Tuning a minibinder against a NUDIX pyrophosphatase

A tryptophan in a loop is the landmark of this site on a NUDIX pyrophosphatase, with a cluster of glutamates nearby. The binder, 71 residues long, meets it with two helices. All structures here are modelled, and every reported effect rests on a computed assessment of the interface, not on measurement.

Target sequence: MRSVEPQVRRVVTCFLENGGQILVLRRSQRVGTYRGKWGAVAGYVEDGETPEQAARKEILEETGIADAELVRTGRPYEFLDEGIGVLWVIHPFRFRVKSREVRLDWEHDEARWIDPAELEGMDTVPHLADSWKRVSGEERAVEDEEGDEGQTG

Starting binder: QPPEEMEREELRRALLEIMAAVFQARKAVRRYIRALRRAGSEPSDEERERAERIFMILEEAESEVERLLQQ

Predicted structure:
Amino acid sequence: MRSVEPQVRRVVTCFLENGGQILVLRRSQRVGTYRGKWGAVAGYVEDGETPEQAARKEILEETGIADAELVRTGRPYEFLDEGIGVLWVIHPFRFRVKSREVRLDWEHDEARWIDPAELEGMDTVPHLADSWKRVSGEERAVEDEEGDEGQTG
Amino acid sequence: QPPEEMEREELRRALLEIMAAVFQARKAVRRYIRALRRAGSEPSDEERERAERIFMILEEAESEVERLLQQ
Repeated sequence: MRSVEPQVRRVVTCFLENGGQILVLRRSQRVGTYRGKWGAVAGYVEDGETPEQAARKEILEETGIADAELVRTGRPYEFLDEGIGVLWVIHPFRFRVKSREVRLDWEHDEARWIDPAELEGMDTVPHLADSWKRVSGEERAVEDEEGDEGQTG
Repeated sequence: QPPEEMEREELRRALLEIMAAVFQARKAVRRYIRALRRAGSEPSDEERERAERIFMILEEAESEVERLLQQ
């Protein structure tokens, strides 16, 4: 006989950056969790996709932006919402975008560009500021393909 | 363990199973809506609206199950 395990939900959280500000989206009253709270571009990692593939898919679907440039991939982390029996596995990302124009999908009812420091004072989904901290350091990948260049691979 | 406590645990387990099923259905409808939006020819306004309504119904169902779980 099995007890019911928490349902695992793997998500990407994508911070789009323009001019030193980041995009936050207010979840509509018609979503299943965290209604009316602020989050970043986010969505589920589906079977057969990597977290980065999921991130790019969600950015396109939720904002219409096809040319966002990856700045940083954050270390994934987990948190358990015992109240609803869900284990969230969060993959944070930071992308740079050239335009602030976004086309919202049906799941969000407002978009706002904010200074990242404002996250601490906003009514956000859990751990949004923690996700930002995991990607808020210096840019590494966009300008010169750093990282593994020194090794023959 | 008291019979009433065992019944509440059984009911909670059923609610968790319902929530998991609704979540999977909602994900499938979300994929369907996105496929409609990517189609080369536009879907009819009626088809798109019905698909989005199905998605909202499933979101509301999940929300109701969450309220029951949090009692």

Each round mutates the parent sequence, the best binder so far.

Round 1. Q: Binder E59 touches target V31 and hydrogen-bonds to the target's G32 backbone, while binder E66 lies against target I84. Would you expect E59→I with E66→L to destabilise the complex? A: Yes, it is likely destabilised, and the parent stays. The model cannot place this binder reliably, so its contacts offer no explanation.

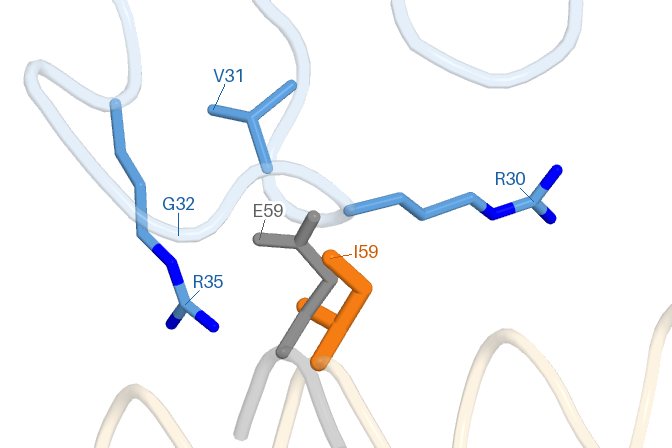
E59→I near target R30, V31, G32 and R35, with the old side chain gray, the new one orange and target residues blue. Dashes in these pictures mark polar contacts in a single prediction; only those that persist from model to model count as bonds in the text.

Round 2. Q: Binder M19 rests on target I84, and binder E52 has no lasting contact. Should M19→L with E52→I be considered a gain-of-binding variant? A: Yes, it is predicted to gain binding and becomes the parent. L19 only grazes the target, whereas I52 settles against target R30 and W106, and salt bridges form elsewhere. A hydrophobic side chain plausibly suits the tryptophan ring, though neither mutation is tested alone.

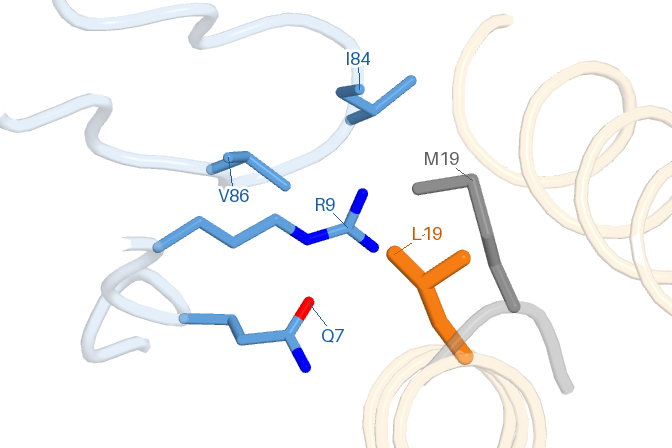
M19→L with target Q7, R9, I84 and V86.

Round 3. Q: Binder R26 sits near the like-charged target R9, and binder I52 touches target R30 and W106. Are R26→K and I52→L bad news for binding? A: Yes, predicted binding suffers badly, so both are dropped. K26 holds no contact, L52 keeps only W106, and the binder loses salt bridges to target E58 and E62. Side-chain shape may matter even in these conservative swaps.

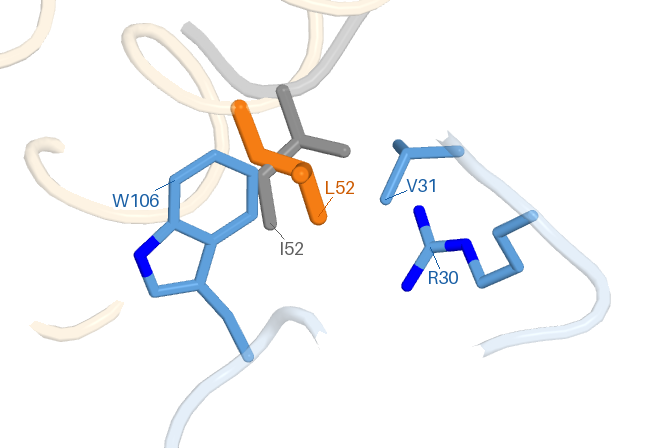
I52→L with target R30, V31 and W106.

Round 4. Q: Binder R48 forms a salt bridge with target D105. Does R48→G compromise binding? A: No, it roughly matches the parent in the model and is not adopted. Both this bridge and the one from binder R37 to D105 disappear, suggesting that charge pairing there adds little.

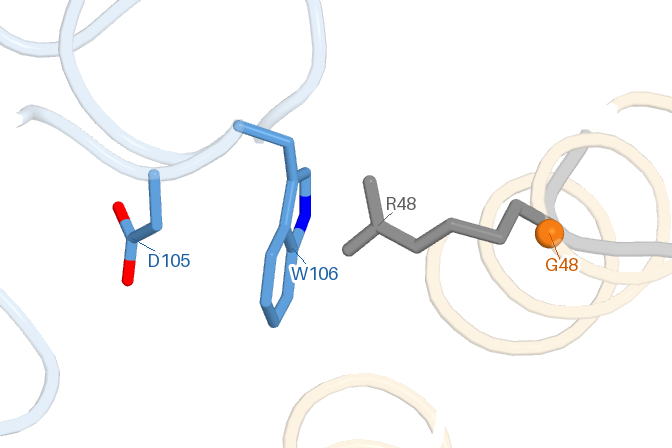
R48→G with target D105 and W106.

Round 5. Q: Binder F55 lies on target W106, and binder M56 on target R30. How does the binder fare with F55→I and M56→F? A: It is predicted to underperform the parent by far, and both are discarded. I55 still meets W106, F56 touches target R35 instead, and binder R30 loses its bridges to target E58 and E62. Removing one ring or adding the other could disturb the fit.

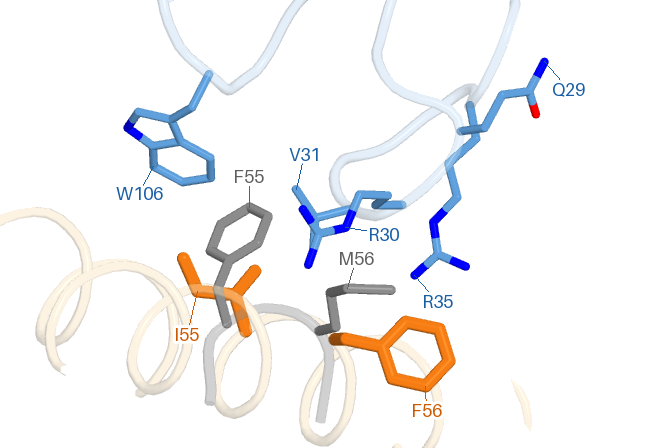
F55→I and M56→F with target Q29, R30, V31, R35 and W106.

Round 6. Q: Binder R34 bridges to target E58, E62 and E107 and touches target E61, while binder E62 pairs with target R9. Is binding lower or higher after R34→A and E62→S? A: Lower, by prediction, so the parent stands. Neither short replacement keeps a contact. Lost charge pairing is the likely cost, but the two shares cannot be separated.

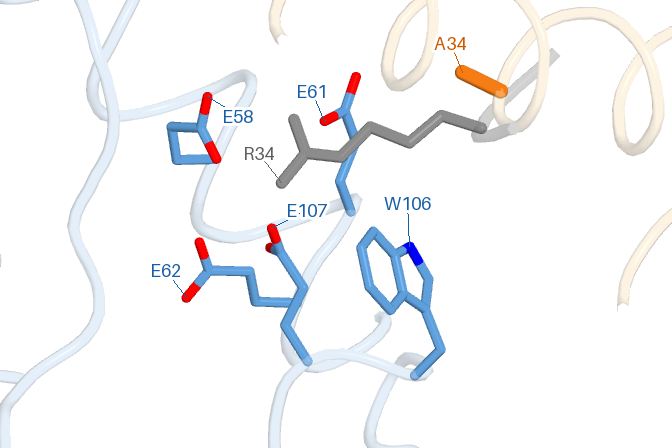
R34→A with target E58, E61, E62, W106 and E107.

Round 7. Q: Binder R37 engages target E61 and D105 near the like-charged target R103, and binder E59 bonds to the target's G32 backbone. Would you expect R37→V with E59→Y to destabilise the complex? A: No, stability likely stays about the same, and the parent is kept. V37 loses contact, and Y59 rests on G32 without the hydrogen bond. Those polar contacts appear dispensable here.

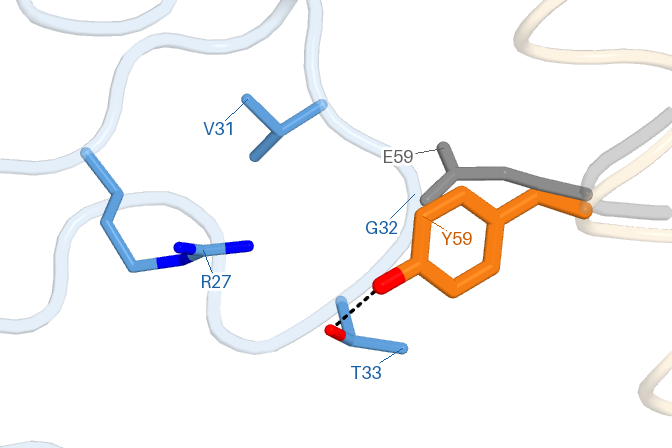
E59→Y with target R27, V31, G32 and T33.

Round 8. Q: Binder K27 leans on target Y44, and binder S63 now has no stable partner. Is K27→L with S63→R a gain-of-binding variant? A: Yes, it gains predicted binding, and both carry forward. L27 stays on Y44, while R63 bonds to the target's G32 backbone and touches target T33. Leucine may suit the aromatic ring better, and arginine reaches farther than serine; either could account for the gain.

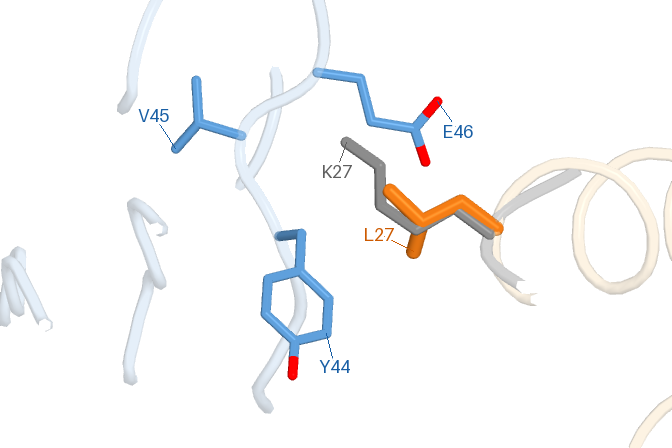
K27→L with target Y44, V45 and E46.

Round 9. Q: Binder M56 sits against target R30. Is M56→Q bad news for binding? A: No, good news: modelled binding rises, giving a new parent. Q56 hydrogen-bonds to the backbone of target R30. Glutamine has about methionine's reach but ends in an amide, which probably serves this loop better than a nonpolar tip.

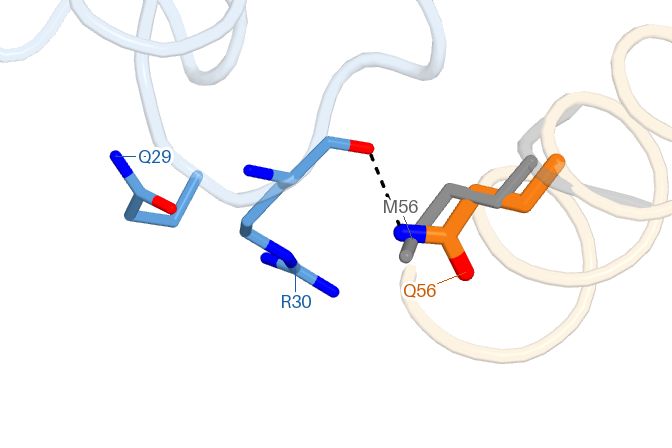
M56→Q with target Q29 and R30.

Round 10. Q: Binder E66 contacts target I84. Does E66→D compromise binding? A: Yes, the model says it does, so E66 stays. D66 still touches I84, but binder Q70 no longer does. With the charge unchanged, the shorter side chain probably supports this patch less well.

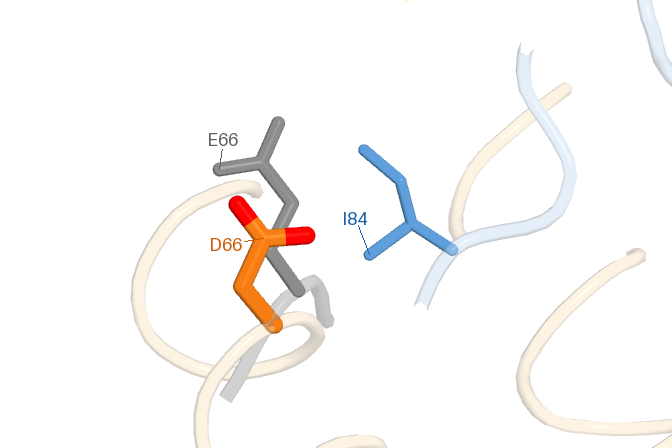
E66→D with target I84.

Round 11. Q: Binder R48 pairs with target D105, and binder E59 bonds to the target's G32 backbone. How do R48→F and E59→V affect the binder? A: It probably matches the parent, which is retained. F48 reaches target W106, and V59 touches G32 without a hydrogen bond. Both positions seem tolerant, although a gain could be masking a loss.

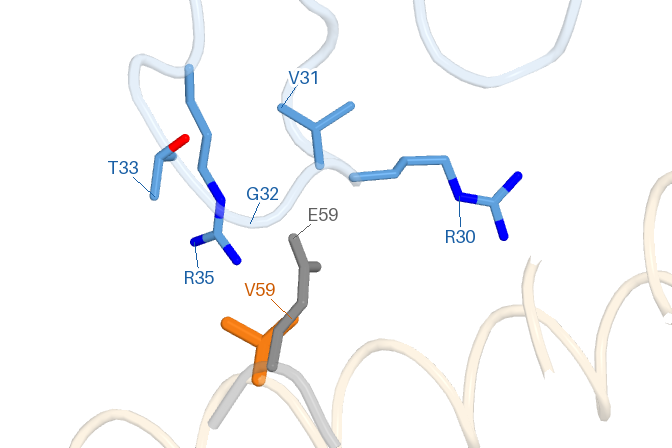
E59→V with target R30, V31, G32, T33 and R35.

Round 12. Q: Binder E59 meets target G32, and binder E66 meets target I84. Is binding lower or higher after E59→Y and E66→L? A: Much lower in the prediction, and neither is kept. Y59 bonds to the G32 backbone and touches target T33. L66 remains on I84, but binder Q70 loses target G83 and I84. Since Y59 was tolerated in round 7, suspicion falls on L66, though the parent and partner mutation differ.

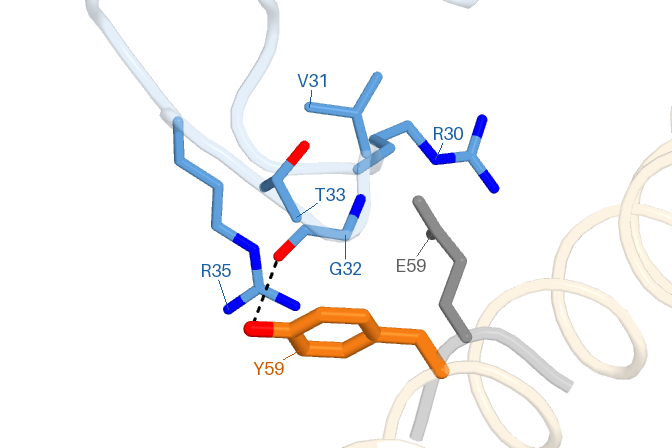
E59→Y with target R30, V31, G32, T33 and R35.

Round 13. Q: Binder F55 packs against target W106. Would you expect F55→E to destabilise the complex? A: Yes, it is likely destabilised, so F55 remains. E55 still touches W106, but binder R30 loses its bridges to target E58 and E62. An aromatic ring probably fits the tryptophan best, which also agrees with round 5, and an acid may be unwelcome near target E107.

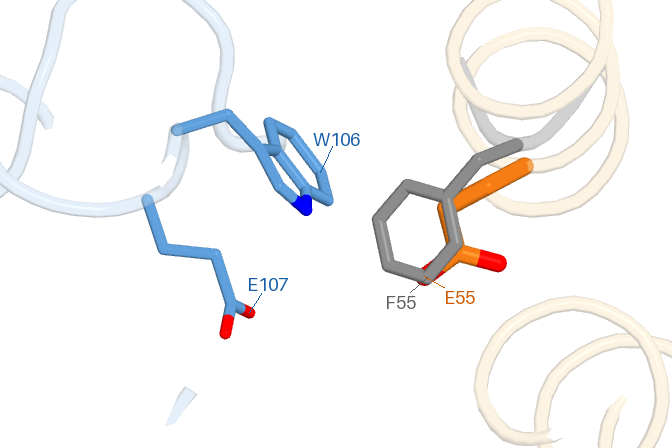
F55→E with target W106 and E107.

Round 14. Q: Binder A20 just brushes target Q7, and binder E59 bonds to the target's G32 backbone. Should A20→E with E59→H count as a gain-of-binding variant? A: No, it loses a great deal of predicted binding and is set aside. E20 touches Q7 and bridges to target R9, while H59 keeps the backbone bond and adds target T33. Binder R30, R34 and R37 each lose a contact with the glutamate cluster, so the new contacts may come at the price of a shifted helix.

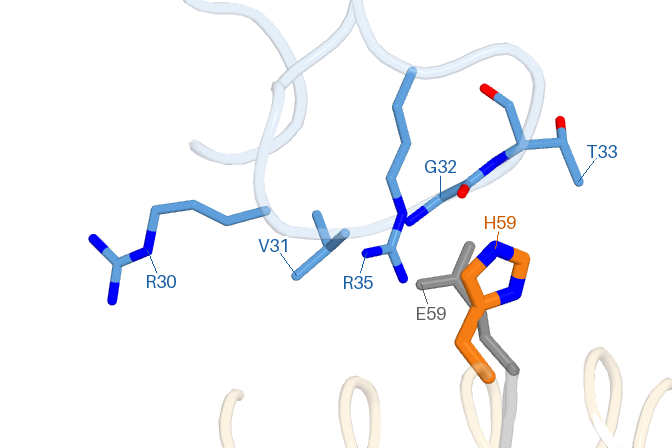
E59→H with target R30, V31, G32, T33 and R35.

Round 15. Q: Binder R30 bridges to target E58, E62 and E107. Is R30→N bad news for binding? A: No, the prediction is neutral, and the parent stays. N30 hydrogen-bonds to target W106, which may compensate. Losing this arginine's bridges is therefore unlikely, by itself, to explain the earlier setbacks.

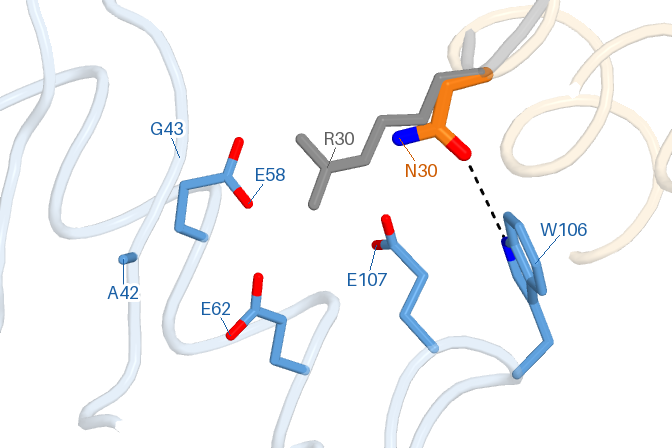
R30→N with target A42, G43, E58, E62, W106 and E107.

Round 16. Q: Binder L19 skims target R9, I84 and V86, and binder Q70 rests on target G83 and I84. Do L19→H and Q70→R compromise binding? A: No, they are a predicted improvement, and both are kept. H19 packs against I84, while R70 retains I84 and adds a salt bridge to target D81. Closer packing, the new charge pair or both may be responsible.

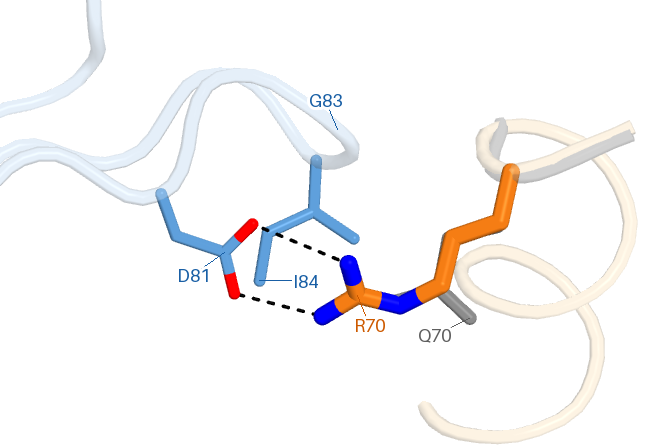
Q70→R with target D81, G83 and I84.

The best design overall comes from round 16 and carries M19→H, K27→L, E52→I, M56→Q, S63→R and Q70→R. It has a confidently modelled interface and is predicted to bind far better than the start.

Final binder: QPPEEMEREELRRALLEIHAAVFQARLAVRRYIRALRRAGSEPSDEERERAIRIFQILEEAEREVERLLRQ

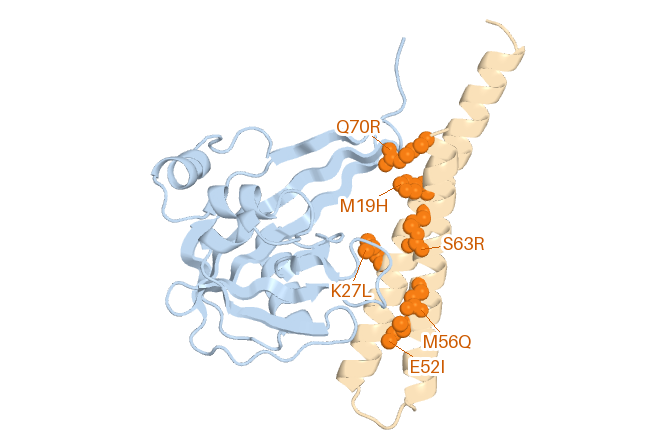
The final complex, with the target pale blue, the binder pale orange and side chains that differ from the start as orange spheres.

What does this target want? Single mutations give the clearest evidence. The predictions favor an aromatic ring at binder position 55 against target W106, an amide at binder 56 for the target's R30 backbone, and a full-length glutamate at binder 66 beside target I84.

With credit shared between paired mutations, they also favor binder I52 on target W106, binder L27 on target Y44, and binder R63 at the target's G32 backbone. Around target I84 they favor binder H19 and R70, the latter reaching target D81. Binder R34 and E62 are worth keeping as charge partners for the target's glutamates and R9. Binder positions 30, 37 and 48 look more flexible, and 59 sometimes accepts substitutes.

The predictions argue against an acid at binder 55, aspartate or probably leucine at binder 66, and the binder combinations K26 with L52, I55 with F56, and E20 with H59. An added salt bridge does not guarantee better predicted binding.